Side-chain changes in a minibinder against a Nudix hydrolase domain-containing protein

This site on a Nudix hydrolase domain-containing protein poses a mixed chemical problem: aromatic and aliphatic side chains lie among charged groups and exposed backbone, so a binder must cover nonpolar surface without stranding polar partners. Nothing here is measured in a laboratory; structures and outcomes alike are computed predictions.

Target sequence: MTSDAPKAVMRPVPAVGTACFRGDDVLLIRRGSKPLAGDWSIPGGKLEFGESLADGALRELQEETGVTARIVGLVDVVDAIFTSRRSDETARHYVLFDYAAVWEAGEPLAGDDAAHAEWISPDRLETLGLWDETRRIIEAARALVGNSSIIA

Starting 92-residue minibinder: SDKPLSVFEQVAAKEDIDPDDEDAPEIVNLMLESAISKKNPGLSDEEVDRRIEEFLDEFEARVSSQLSPEELAAFRAMRARGRAEREARAAQ

Folding the sequences together gives this model.
Amino acid sequence: MTSDAPKAVMRPVPAVGTACFRGDDVLLIRRGSKPLAGDWSIPGGKLEFGESLADGALRELQEETGVTARIVGLVDVVDAIFTSRRSDETARHYVLFDYAAVWEAGEPLAGDDAAHAEWISPDRLETLGLWDETRRIIEAARALVGNSSIIA
Amino acid sequence: SDKPLSVFEQVAAKEDIDPDDEDAPEIVNLMLESAISKKNPGLSDEEVDRRIEEFLDEFEARVSSQLSPEELAAFRAMRARGRAEREARAAQ
Repeated sequence: MTSDAPKAVMRPVPAVGTACFRGDDVLLIRRGSKPLAGDWSIPGGKLEFGESLADGALRELQEETGVTARIVGLVDVVDAIFTSRRSDETARHYVLFDYAAVWEAGEPLAGDDAAHAEWISPDRLETLGLWDETRRIIEAARALVGNSSIIA
Repeated sequence: SDKPLSVFEQVAAKEDIDPDDEDAPEIVNLMLESAISKKNPGLSDEEVDRRIEEFLDEFEARVSSQLSPEELAAFRAMRARGRAEREARAAQ
């Protein structure tokens, strides 16, 4: 706030995530030094210019975990809009796209900003202290994967 | 759980907010204030500030065993700066 230069044009920021399954296990990462360091989360990040949402989701998965996967479906789209109380101006705007996917190759090796990457069993999932919405997304993705195999 | 607070978590996980950054407390305050206000329209600034501290207390308790002493100290320092900013604003 040392300058009142005109703001750049603000655009919604698309971000992607991938709940990737190998059998009953879901691939999660633990974040490093961000304000939520130590928190377990679905691999993901911001969409880069020139890539599709699905390609971005798989790219982030590969970069953070070393894993490649096949997308099964879109789980949810969430508008994340944060408004300043004082100015009533939108200060941050994200659009979050979460995908369900099935593992194809690679073994988890944490990379990029991830401190750790690991296949998490359903029993262990209950012990990690996940946010309710993260747990809901994982279970919705699991259902998509299960329905996909039935239809095939 | 509260969808607005869970949305904060999802964004924070995808944002690279360095706790040592001078702007980090302002960004975290803004996002939490917005999320809490959306869930509970009509809260006073004092009540919103109280709920921010409650949220950060709960988060710290959940993750403190997973952080290095340095990471925990950085998180606590960021919290203290954010608290001071909210207190200074309330005094104006």

The binder's first helix lies against the target's strands, its second runs beside target residues Phe82 to Arg85, and its third meets target Leu36 and Asp39. All changes are to the binder.

Compared with the starting design, the candidate carrying Leu43Phe+Ser44Asn+Val48Ser shows a large loss of predicted affinity. Originally, binder Val48 rests against target Arg85, binder Ser44 grazes it, and binder Leu43 has no lasting target contact. The candidate cannot be placed reliably, so contacts do not explain the loss.

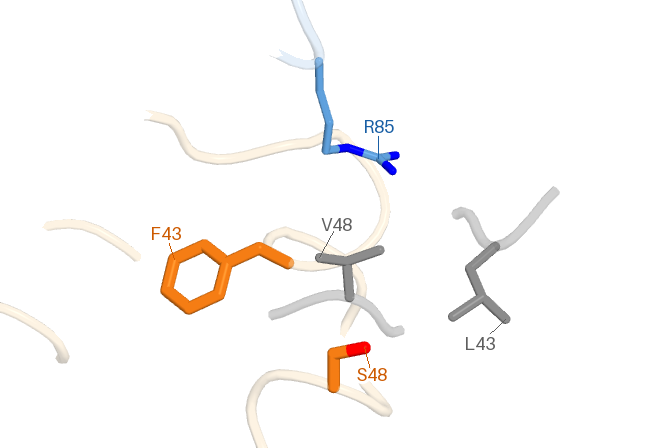
Leu43Phe and Val48Ser are overlaid on the earlier pose near target Arg85, with old side chains gray, new ones orange and target residues blue. The close-ups each come from a single predicted structure, whose polar contacts are dashed; only those that persist from model to model count as bonds in the text.

Lys14Arg seems to help predicted binding and is carried forward. In the first helix, the lysine touches target Ala15 and Gly45; arginine keeps both, adds target Val16 and Gly44, and forms a salt bridge with target Asp98. Its longer reach and broad guanidinium group probably fit this spot more fully.

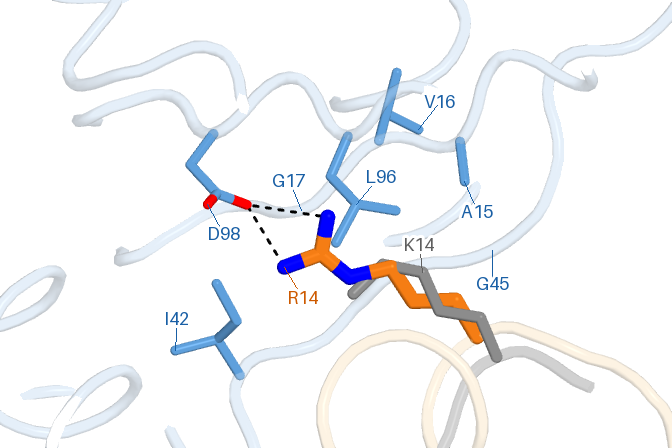
Lys14Arg is shown with target Ala15, Val16, Gly45 and Asp98.

With Lys38Ser+Val48Glu+Arg89Tyr, modelled binding drops sharply. Binder Ser38 loses the lysine's hydrogen bond to the target Ile81 backbone, and binder Tyr89 loses contact with target Arg86. New salt bridges from binder Glu48 to target Arg85 and Arg86 apparently fail to compensate.

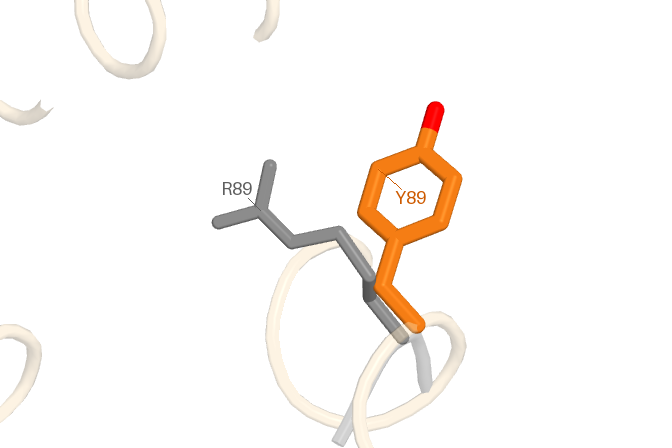
Arg89Tyr is shown with the old binder overlaid on the new pose and no target residue near enough to draw.

Relative to the best design so far, Gln10Glu+Arg14Lys shows a loss of predicted affinity. Binder Glu10 still touches target Leu96 but brings negative charge near target Asp98 and Glu133. Binder Lys14 pairs with target Asp98 here, yet loses target Gly44 and Gly45. Repulsion and the loss of arginine's fit may both contribute.

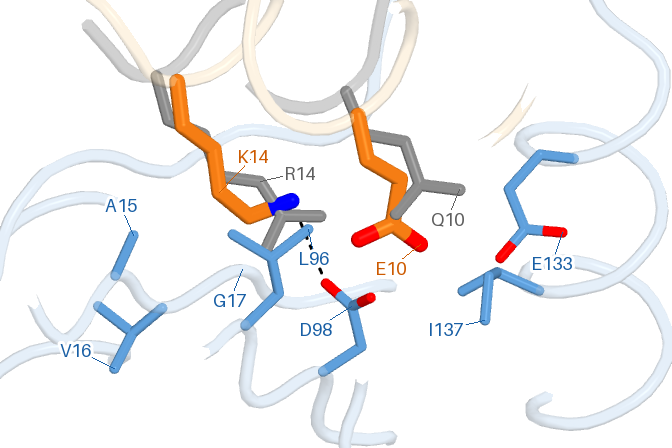
Gln10Glu+Arg14Lys is shown with target Val16, Leu96, Asp98 and Glu133.

Phe8Gly appears to hurt predicted binding. The first-helix ring lies against target Leu36 and Phe82, whereas glycine holds neither. Lost hydrophobic contact is a likely cause, and glycine may also loosen the helix.

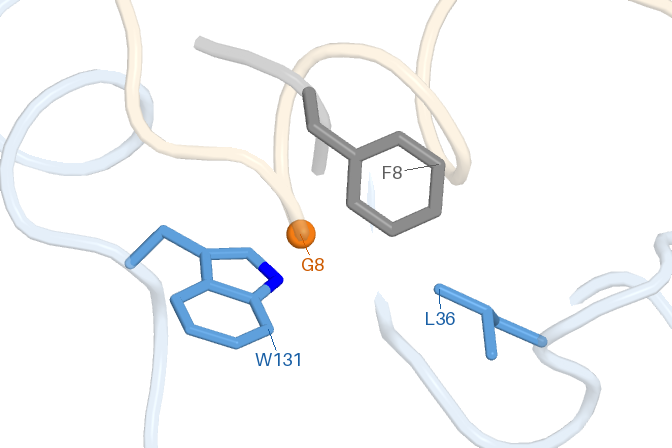
Phe8Gly is shown near target Leu36 and Trp131, with the old binder overlaid on the new pose.

When Glu15Asp+Leu30Met is tried, computed binding falls. Binder Asp15, in the loop after the first helix, keeps the salt bridges to target Lys46 and Arg92 and the hydrogen bond to target Tyr94. Binder Met30, in the second helix, trades target Thr83 and Thr90 for Phe82. Such similar contacts leave the decline unexplained.

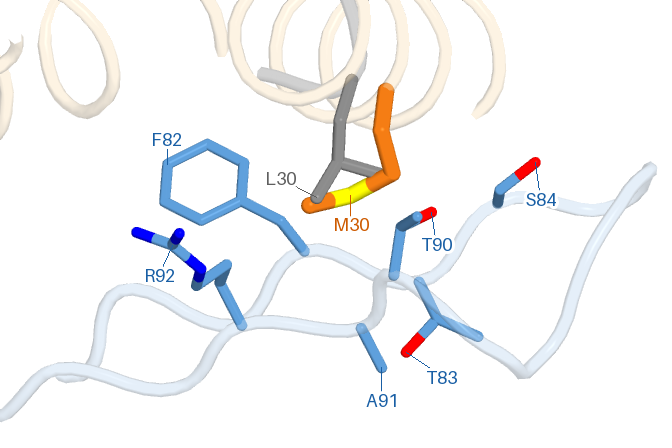
Leu30Met is shown with target Phe82, Thr83, Ser84, Thr90, Ala91 and Arg92.

Against the best design so far, Lys3Arg+Ser34Gln shows a large loss of predicted affinity. Binder Lys3 only skims target Glu133, while binder Ser34, in the second helix, sits against target Phe82 and Thr83 and hydrogen-bonds to the Thr83 backbone. Glutamine may be too long for that close approach, but the candidate has no dependable pose to confirm this.

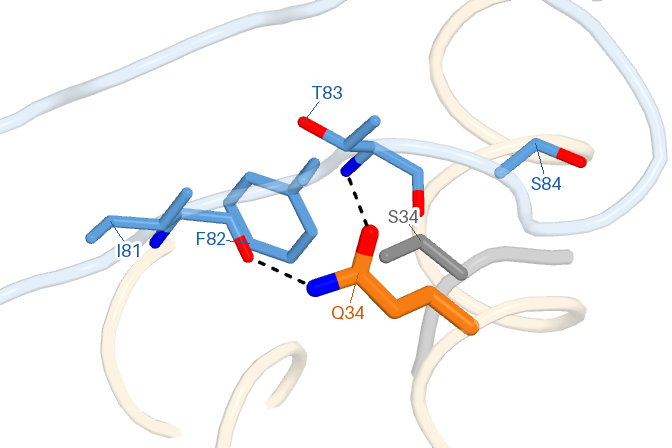
Ser34Gln is shown with target Ile81, Phe82, Thr83 and Ser84.

Leu30Gly seems to hurt predicted binding badly. Leucine nestles among target Thr83, Ser84, Thr90, Ala91 and Arg92, while glycine only brushes Ser84 and Thr90. This patch seems to need a well-fitted nonpolar side chain on a firm helix.

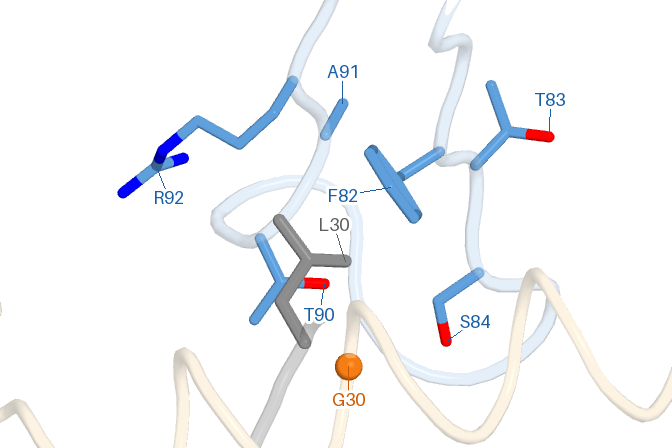
Leu30Gly is shown with target Thr83, Ser84, Thr90, Ala91 and Arg92.

With Glu9Gln+Pro19Ala, modelled binding rises, and both changes are kept. Binder Glu9 places a negative charge beside target Asp39; neutral glutamine hydrogen-bonds to that residue instead, retaining contact with target Leu36, Trp131 and Thr134. In the binder's loop, Pro19 leans on target Ser33 and Lys34, whereas Ala19 makes a backbone-to-backbone hydrogen bond with Ser33. Relieved repulsion and a backbone NH, which proline lacks, could each help.

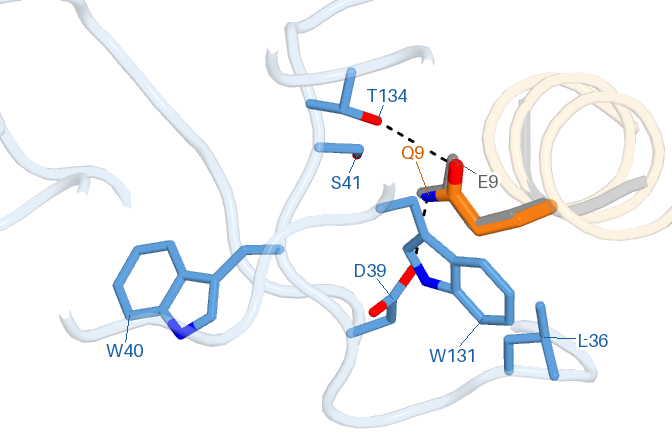
Glu9Gln is shown with target Leu36, Asp39, Trp131 and Thr134.

Compared with the best design so far, Ala13Ser+Phe59His+Gln66Arg shows a gain in predicted affinity and is carried forward. Binder Ser13 keeps its backbone bond to target Arg31 and adds hydrogen bonds to target Arg31 and Ser41. In the third helix, binder His59 stays against target Leu36 and bonds to the target Ala37 backbone. Binder Arg66 remains on target Arg30 despite their like charges and bonds to the target Gly38 backbone. The added hydrogen bonds plausibly suit this exposed loop, though no single change can be credited.

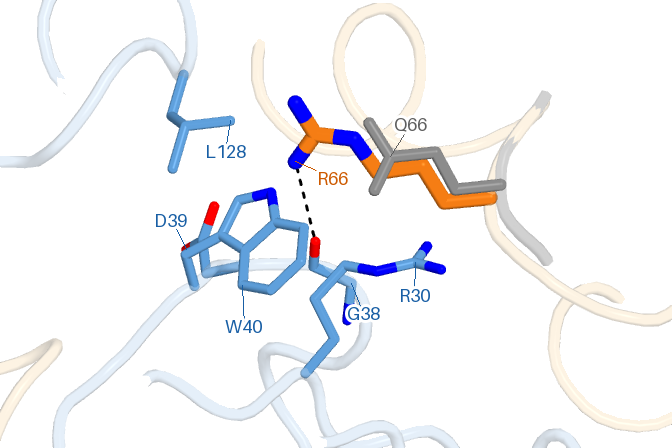
Gln66Arg is shown with target Arg30, Gly38, Asp39 and Trp40.

Asp18Ser+Ser37Arg seems not to matter for predicted binding and is not kept. Binder Ser18 loses the aspartate's hydrogen bond to target Ser33. In the second helix, binder Arg37 puts positive charge near target Arg85, which the serine only grazes, and finds no acidic partner on the target.

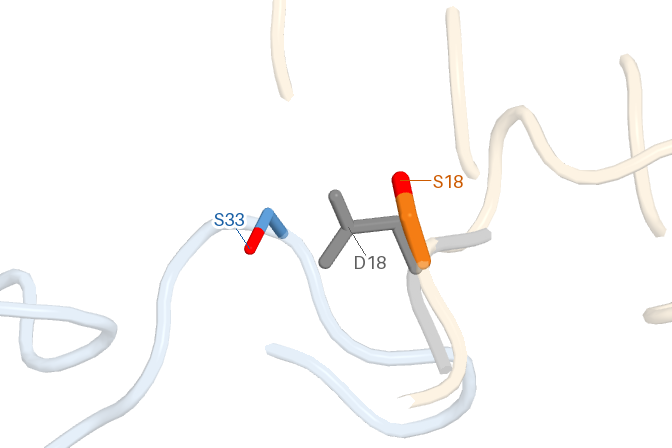
Asp18Ser is shown with target Ser33.

When Gln10Met+Glu33Asp+Ser37Arg is tried, computed binding rises, and all three changes are retained. Binder Met10 touches target Leu96 as glutamine does, but offers it a nonpolar partner. Binder Asp33 gives up target Ser84 and moves its salt bridge from target Arg86 to Arg85. Binder Arg37 now bonds to the backbone of target Thr83 and Ser84 and pairs with target Asp88. Since the preceding candidate also carries Arg37, any benefit from it probably depends on the accompanying changes.

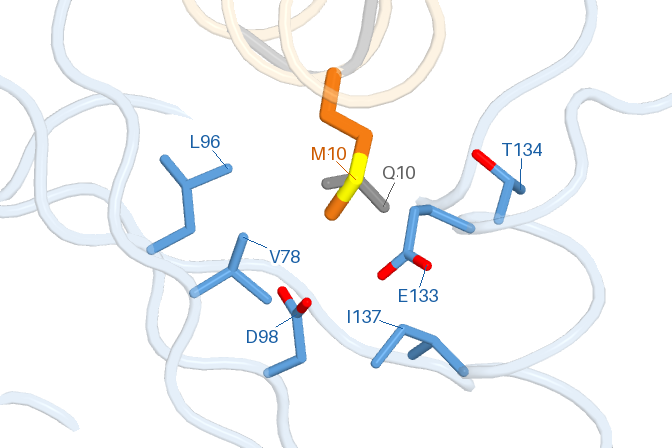
Gln10Met is shown with target Val78, Leu96, Asp98, Glu133 and Ile137.

Relative to the best design so far, Met31Ala shows a loss of predicted affinity. The second-helix methionine spans target Phe82 and Arg92, while alanine reaches only Phe82. The shorter side chain likely leaves a gap.

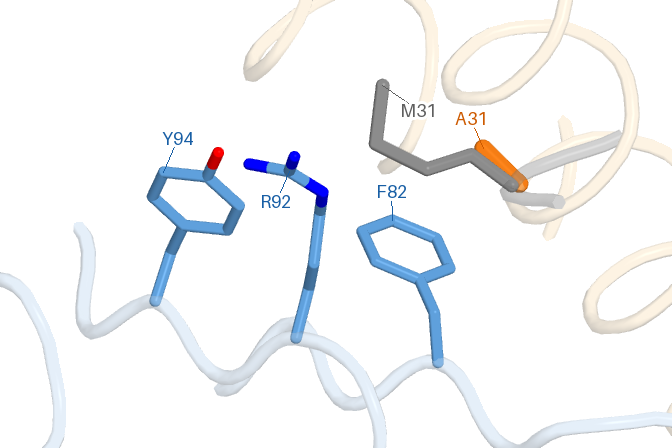
Met31Ala is shown with target Phe82, Arg92 and Tyr94.

Ser6Arg+Glu15Tyr+His59Gln appears to hurt predicted binding severely. Beforehand, binder Ser6 and His59 bond to the backbone of target Glu133 and Ala37, respectively, and binder Glu15 engages target Lys46, Arg92 and Tyr94. Tyrosine cannot replace the glutamate's salt bridges, and arginine may crowd the serine's place. No reliable pose emerges, so both explanations are tentative.

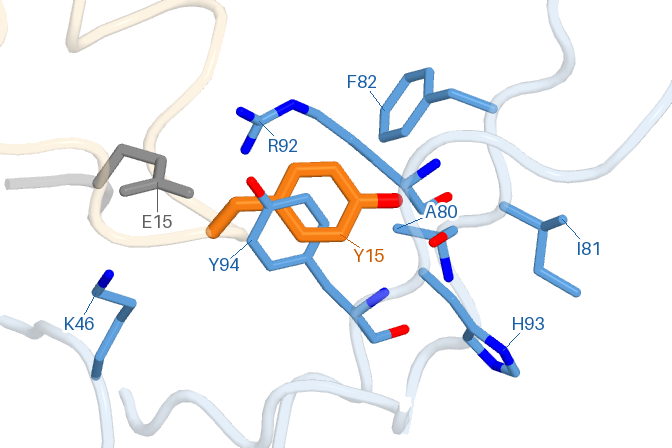
Glu15Tyr is overlaid on the earlier pose near target Lys46, Phe82, Arg92 and Tyr94.

With Leu30Val+Arg37Met+Arg62Ala, modelled binding drops. Binder Val30 touches target Thr90 in place of Ser84, Ala91 and Arg92. Binder Met37 still rests on target Arg85 but loses the arginine's hydrogen bonds and salt bridge, and binder Ala62 loses the salt bridge to target Asp39. Any of these losses could contribute.

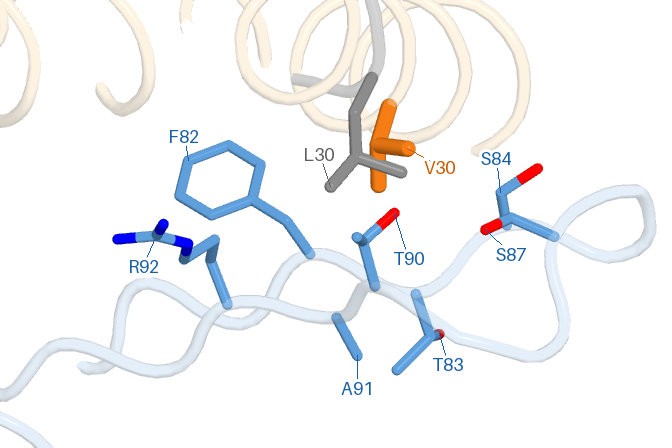
Leu30Val is shown with target Ser84, Thr90, Ala91 and Arg92.

Against the best design so far, Asp16Tyr+Asp45Ser shows a loss of predicted affinity. Binder Tyr16 exchanges a salt bridge with target Lys46 for contact with target Ala15, Gly45, Tyr94 and Leu96, while binder Arg14 loses target Ala15 and Val16. Binder Ser45 holds target Arg85 by a hydrogen bond instead of a salt bridge. The lost charge pairs may matter, and the ring may displace binder Arg14.

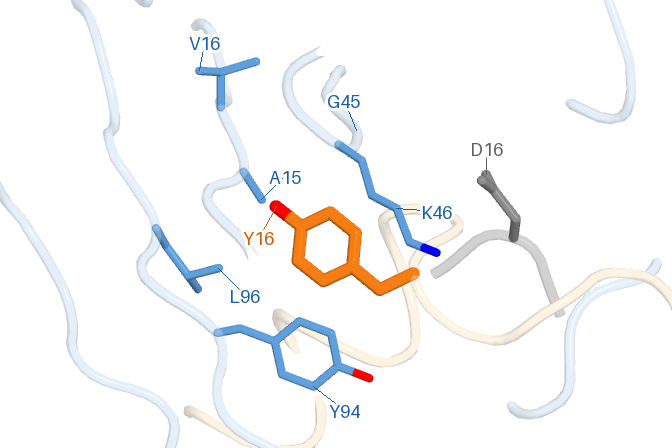
Asp16Tyr is shown near target Ala15, Gly45, Lys46, Tyr94 and Leu96, with the old binder overlaid on the new pose.

Met31Ser+Asp33Tyr+Arg89Glu seems to hurt predicted binding. Binder Ser31 loses target Arg92, as alanine does, and binder Tyr33 touches target Arg85 without a salt bridge. Binder Glu89 replaces repulsion near target Arg85 with a salt bridge to target Arg86, apparently too little to offset those losses.

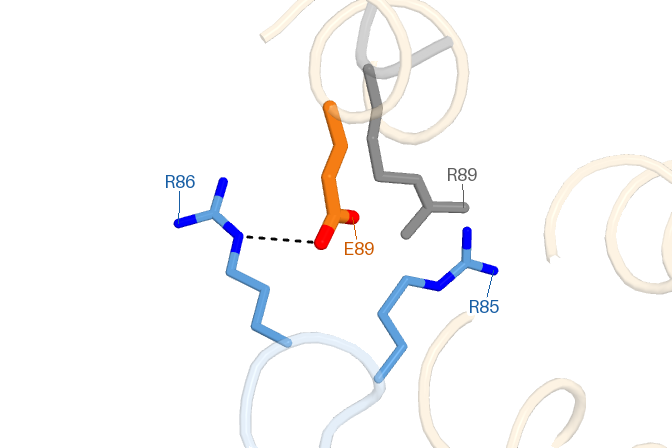
Arg89Glu is shown with target Arg85 and Arg86.

When Val11Ala+Asp18Ser is tried, computed binding holds steady, and neither change is kept. Binder Ala11 retains target Phe82 and Tyr94 but loses Leu96, which binder Arg14 now touches. Binder Ser18 still bonds to target Ser33, now at its backbone. These substitute contacts may explain the tolerance.

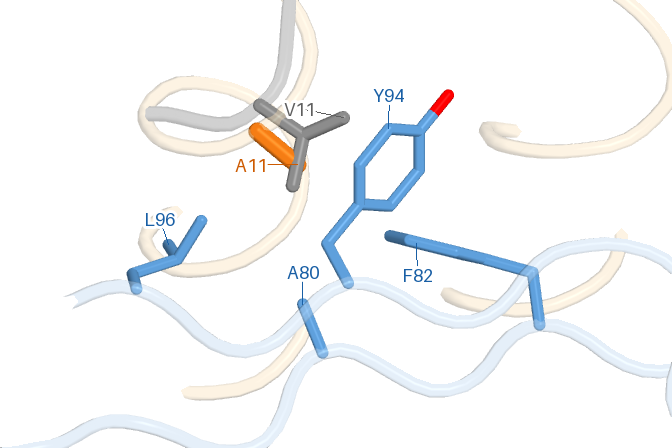
Val11Ala is shown with target Ala80, Phe82, Tyr94 and Leu96.

The best design overall carries Glu9Gln+Gln10Met+Ala13Ser+Lys14Arg+Pro19Ala+Glu33Asp+Ser37Arg+Phe59His+Gln66Arg. Its predicted binding is far better than the starting design's, and its interface is modelled with confidence.

Final sequence: SDKPLSVFQMVASREDIDADDEDAPEIVNLMLDSAIRKKNPGLSDEEVDRRIEEFLDEHEARVSSRLSPEELAAFRAMRARGRAEREARAAQ

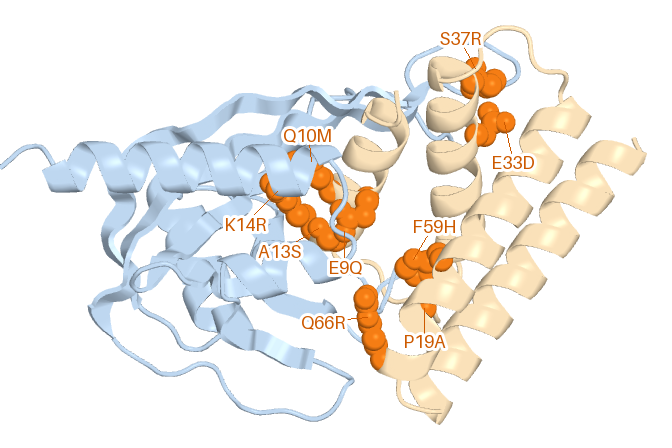
The final complex is shown with the target pale blue, the binder pale orange and side chains that differ from the start as orange spheres.

For this target, the predictions favor a nonpolar center with well-matched polar contacts around it. Single changes support binder Arg14 reaching target Asp98, an aromatic binder Phe8 against target Leu36 and Phe82, and sizable nonpolar side chains at binder Leu30 and Met31 over the patch around target Phe82 and Arg92. Combined changes suggest, less directly, neutral side chains at binder positions 9 and 10, acids at 15 and 16 facing target Lys46, and acids at 33 and 45 facing target Arg85. They also favor a small serine at binder position 34 and hydrogen bonds from binder positions 13, 19, 37, 38, 59 and 66, mostly to target backbone. Binder positions 11 and 18 appear to tolerate smaller residues. The predictions disfavor trimming binder positions 8, 30 or 31 and, more tentatively, placing acids beside target Asp39 or Asp98 or bulky replacements at binder positions 6, 15, 16 and 34.